Biochemist: Which surface of the bacterial toxin RelE does this nanobody cover?

Target: MKYKIEITEDVKTDLSWFKAQERKEILTGIKEQLLHEPMKETRNRKKLRDNSVAPWELRLGKYRIFYQVDNDIVTVVVISVGMKKHNILYIRGKEIKI

Starting binder: EVQLVESGGGLVQAGESLRLSCAASGSTSNILNMGWYRQPPGKQREGVAAIFGGGNTNYAESVKGRFAISKANAKNTVYLQMNSLRPEDTAVYYCKVLKIGRDYWGQGTQVTVSS

Predicted structure:
Amino acid sequence: MKYKIEITEDVKTDLSWFKAQERKEILTGIKEQLLHEPMKETRNRKKLRDNSVAPWELRLGKYRIFYQVDNDIVTVVVISVGMKKHNILYIRGKEIKI
Amino acid sequence: EVQLVESGGGLVQAGESLRLSCAASGSTSNILNMGWYRQPPGKQREGVAAIFGGGNTNYAESVKGRFAISKANAKNTVYLQMNSLRPEDTAVYYCKVLKIGRDYWGQGTQVTVSS
């Protein structure tokens, strides 16, 4: 089953903090990893404990993509995009603790 | 805490139109999408239409071209315009708001389409 991927306006802003090549890598990885079985845990897709960011995380190298699945309409909603630097998560340059 | 109030349901004949509304109140920040779902008699609830913060919409195949979802952001209200209604559209229609990590549902409004 193939999911529709919805990118929010907040994520468009998050992506503006990355260089053009990095944005292409992130968007390509989102499509490759989340179109199918977005709620199946893998090395790269993890269900997160309760937090204020998102219920799911996709790991693409240093990038972190936070998302939620609306199964009733077969849609992945991408909520936030950040990166890890020295094991610290940054979203729009701010340290975020999950 | 989000409260949802649906209205606009009723009894109509096949081929006619109805417009459903859903007003959201309470903590309405950080809404990911708003949408309409329906439960036909004796069947499981199914998705009908959803609208996202950026205006993108999603429809079930069975309603494409006949139904239109829209929203009035200033009023936190979503609408479902249902045209060319068929008896198989008969169902309880629910409004849903999706927020991060949880969803909120209205009490539902009955739509009955007679042939």

Structural biologist: Mainly a face of strands and adjoining loops, where hydrophobic side chains lie among acidic ones. Nanobody numbering is sequential. Every structure and outcome here is computed, with no measured affinity behind it.

Biochemist: Each variant faces the baseline, the best design so far. Is N33R, in CDR1, better, worse or a tie?

Structural biologist: Far worse, by prediction. N33 hydrogen-bonds to target D70. Arginine could in principle pair with that acid, but no reliable pose emerges, perhaps because it is too bulky.

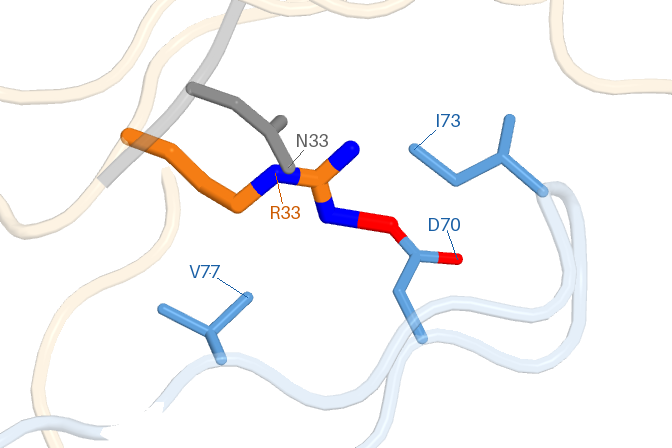
N33R near target D70, I73 and V77, with the old side chain gray, the new one orange and target residues blue. Only one of the repeated predictions is pictured each time, with dashes for its possible hydrogen bonds; a bond that most other predictions lack is treated as absent in the text.

Biochemist: Does T57A, in CDR2, improve affinity?

Structural biologist: No, predicted affinity is about equal. The backbone hydrogen bond to target K4 goes, as does binder N58's bond to the target I73 backbone. Both seem dispensable, and the baseline stays.

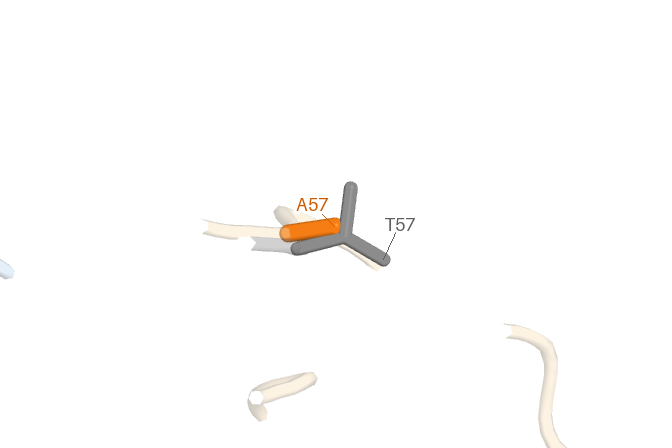
T57A, with no target residue close enough to draw.

Biochemist: How does N33S compare?

Structural biologist: It is predicted to bind far better and becomes the baseline. Serine gives up the bond to target D70, and its neighbours rearrange. Binder Y37 and F52 leave target I73 for D70 and V77 respectively, while binder L98 loosens from D70. A smaller residue may let this face settle more closely.

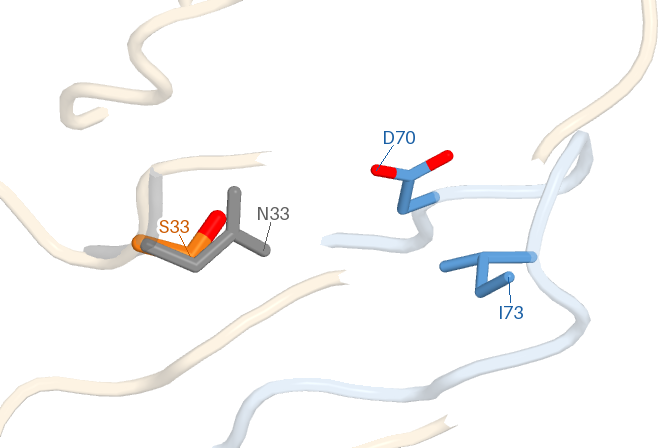
N33S beside target D70 and I73.

Biochemist: Will G101Y, in CDR3, engage the target more strongly?

Structural biologist: No, less strongly in the model. Tyrosine reaches target N51, A54 and P55, but binder positions 99 and 101 lose their backbone hydrogen bonds to target Q68, and only I100 gains one. The added contacts may not repay disturbing the loop.

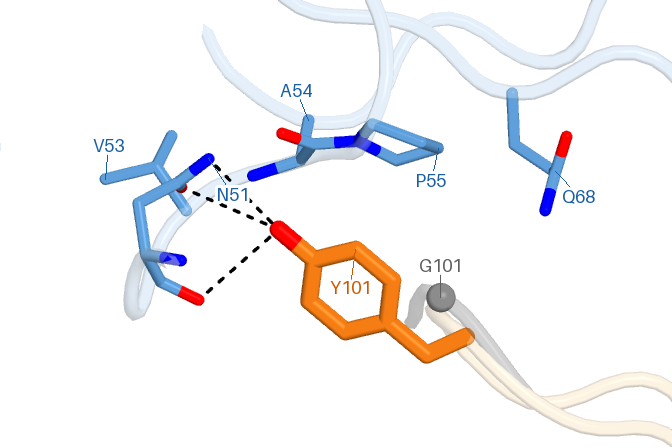
G101Y with target N51, V53, A54, P55 and Q68.

Biochemist: Suppose I claim that F52Q, N58L and R102F together beat the baseline.

Structural biologist: The prediction disagrees: far worse, with no trustworthy pose. In the baseline, F52 rests on target E6, T75 and V77, N58 hydrogen-bonds to target T75 and the I73 backbone, and R102 only grazes target Q68. Losing the ring or those bonds could matter, but the effects can't be separated.

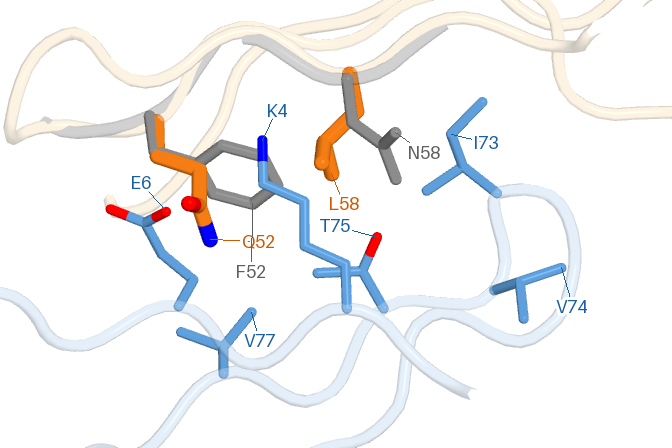
N58L and F52Q laid onto the earlier pose, near target K4, E6, I73, T75 and V77.

Biochemist: Does F52P favour binding or disfavour it?

Structural biologist: It heavily disfavours predicted binding, leaving the pose uncertain. Proline cannot cover the strands as the ring does, and may also distort CDR2.

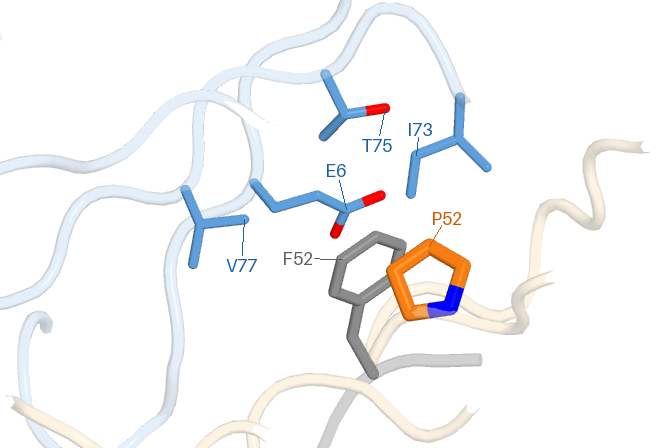
F52P near target E6, I73, T75 and V77.

Biochemist: Better, worse or a tie for G53P, N56S and K99R?

Structural biologist: Worse, as computed. Position 53 has no stable contact either way, and R99 keeps the backbone bond to target Q68. S56 still hydrogen-bonds to target E6 but loses asparagine's packing there. That loss or proline's rigidity could be responsible.

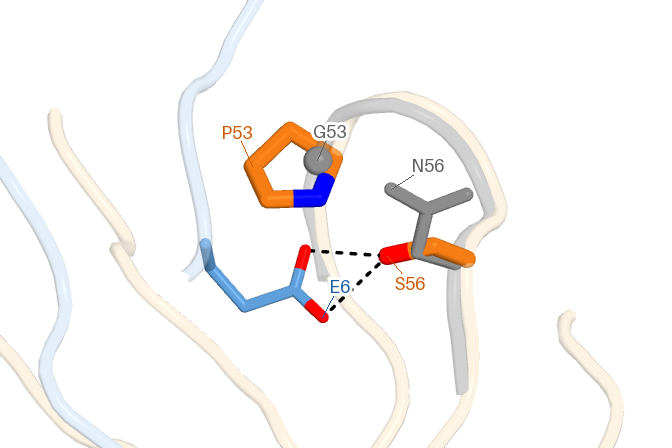
N56S and G53P with target E6.

Biochemist: Do M34I, G53Q and T57A together improve affinity?

Structural biologist: Yes, predicted affinity improves, and all three carry forward. Unlike glycine, Q53 lies against target T8 and hydrogen-bonds to the target E9 backbone. Position 34, in CDR1, makes no lasting contact, and T57A sheds the same bonds as before. Q53 is the likeliest contributor, though it isn't isolated.

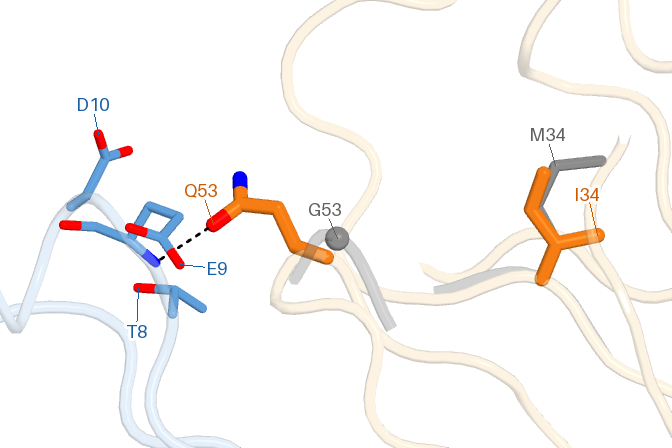
G53Q and M34I with target T8, E9 and D10.

Biochemist: How does F52P compare on this baseline?

Structural biologist: It is again predicted to bind far worse, without a dependable pose. The new Q53 contacts apparently can't compensate for replacing the ring over target E6, T75 and V77.

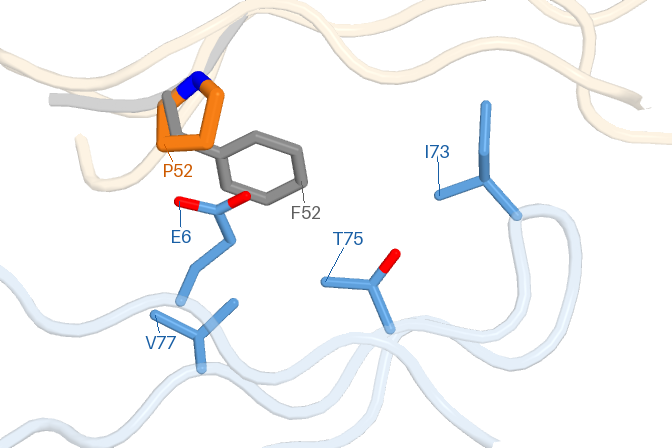
F52P laid onto the earlier pose, near target E6, I73, T75 and V77.

Biochemist: Will L32M, Q53L and Y59I strengthen engagement?

Structural biologist: No, it is expected to weaken. L32, in CDR1, packs against target V77 and I79, which methionine merely brushes. L53 loses glutamine's hold on target T8 and E9, and I59 loses a faint touch on target I73. Binder N56 also stops packing on target E6. Several of these losses may add up.

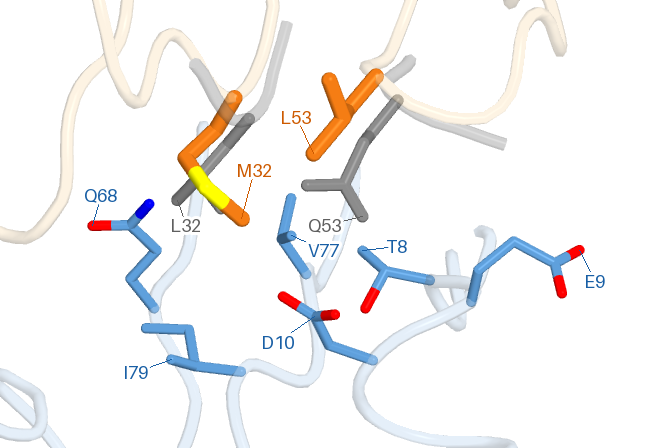
L32M and Q53L with target T8, E9, D10, Q68, V77 and I79.

Biochemist: I claim G54L, in CDR2, beats the baseline. Agree?

Structural biologist: Agreed, it is predicted to bind better and becomes the baseline. Glycine hardly reaches target E9, whereas leucine nestles against target I7, E9 and K12. Even charged residues have hydrocarbon stems, which leucine probably helps bury.

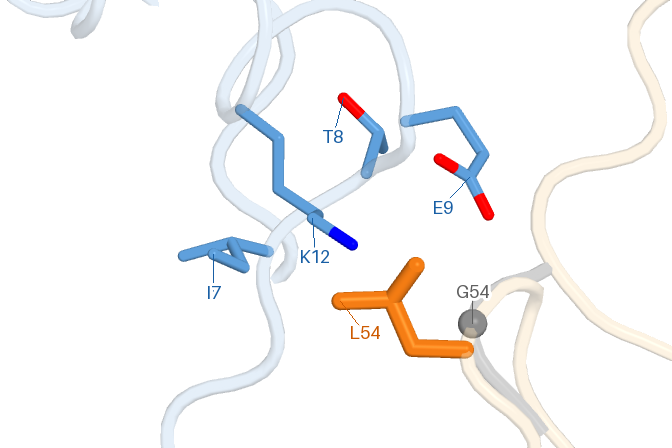
G54L with target I7, T8, E9 and K12.

Biochemist: Does K99S favour binding or disfavour it?

Structural biologist: Neither, the model suggests, so K99 stays. Its hydrogen bond to target Q68 uses the backbone, which serine supplies equally well.

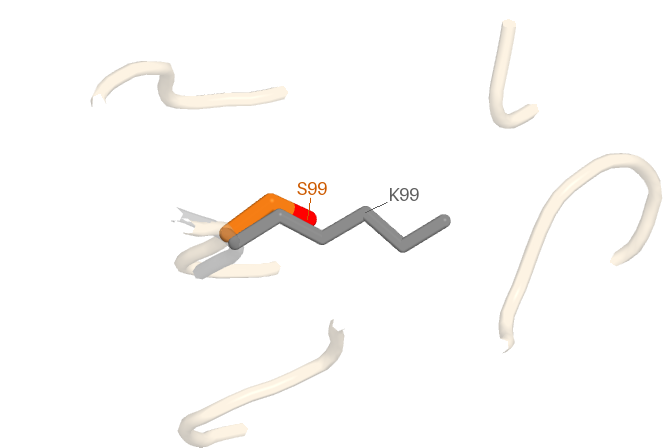
K99S, with no target residue near enough to show.

Biochemist: Better, worse or a tie for F52S, K96H and L98A?

Structural biologist: Far worse in the prediction, with a different pose. The ring's packing disappears, along with the salt bridge from K96, in CDR3, to target D70. S52 now hydrogen-bonds to target E9, while H96 and A98 lie by target S16. Removing two likely anchors together may explain the move.

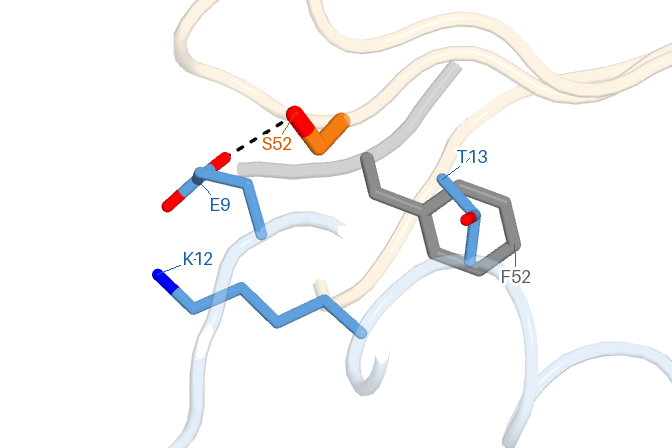
F52S, with the old binder laid onto the new pose, near target E9, K12 and T13.

Biochemist: Does Q53H improve affinity?

Structural biologist: No, computed affinity is poorer. Histidine keeps glutamine's contacts and adds packing on target E9, but binder L54 loses target K12. The stiffer ring may be nudging its neighbour aside.

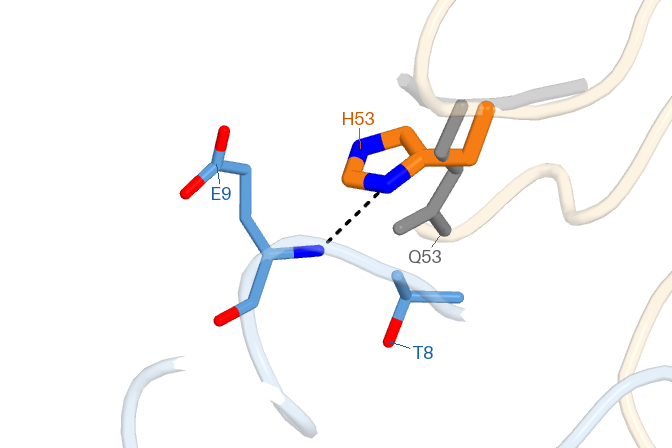
Q53H beside target T8 and E9.

Biochemist: How does F52G compare?

Structural biologist: It is predicted to bind worse. Glycine leaves the ring's patch uncovered, and binder N58 switches its hydrogen bond from target T75 to E6. The penalty is milder than proline's on earlier baselines, suggesting that both packing and backbone shape matter.

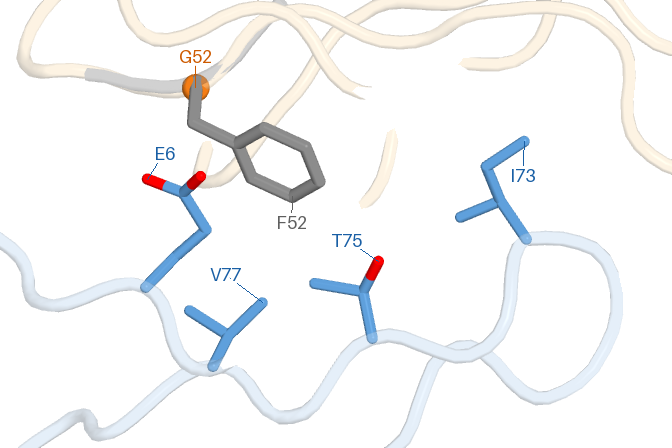
F52G near target E6, I73, T75 and V77.

Biochemist: Will Q53N, N56H and I100L engage the target more strongly?

Structural biologist: No, far less strongly, as modelled. N53 and H56 keep their predecessors' contacts, and L100 adds target V53 to its packing on I79. Binder K99 loses its bond to target Q68, but the contacts don't explain so large a drop.

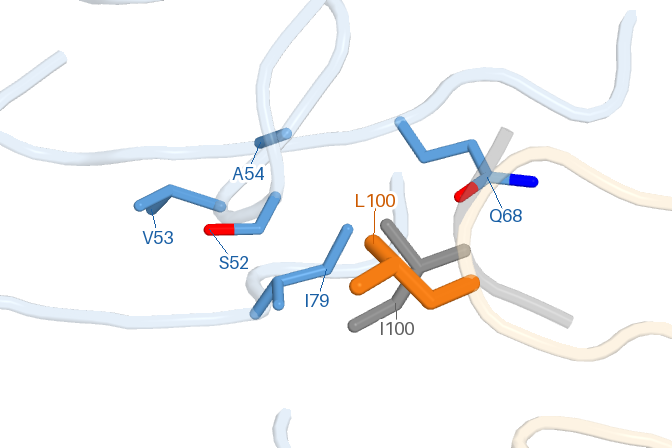
I100L with target S52, V53, A54, Q68 and I79.

Biochemist: Which design comes out best overall?

Structural biologist: The one carrying N33S, M34I, G53Q, G54L and T57A. It is predicted to bind far better than the start, with a confidently modelled interface.

Final binder: EVQLVESGGGLVQAGESLRLSCAASGSTSNILSIGWYRQPPGKQREGVAAIFQLGNANYAESVKGRFAISKANAKNTVYLQMNSLRPEDTAVYYCKVLKIGRDYWGQGTQVTVSS

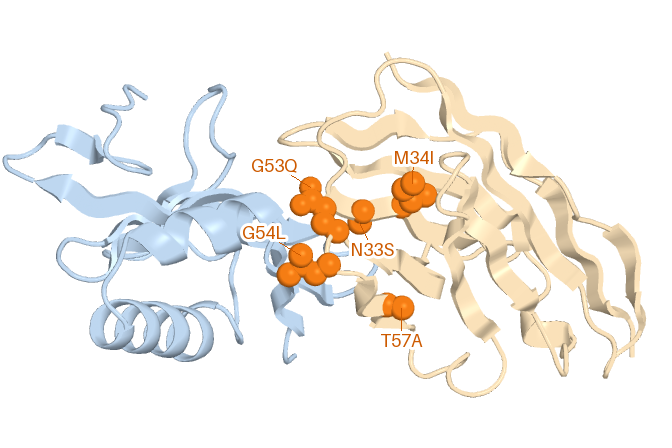
The final complex, with the target pale blue, the binder pale orange and side chains differing from the start as orange spheres.

Biochemist: What does this target want from a binder?

Structural biologist: The predictions favour a small residue at binder position 33, phenylalanine at 52 over target E6, T75 and V77, glutamine at 53 reaching the target E9 backbone, and leucine at 54 against target I7, E9 and K12. Position 57 tolerates alanine, and 99 tolerates serine.

Other contacts look worth keeping, though none is tested alone. Hydrophobic L32 and I100 cover target I79, and polar N56 and N58 bond to target E6 and T75. Binder K96 and framework R45 pair with target D70 and D72 respectively, with framework Y37 against both acids.

The predictions argue against arginine at 33, losing the ring at 52, histidine at 53, and tyrosine at 101, where glycine preserves the backbone bonds to target Q68.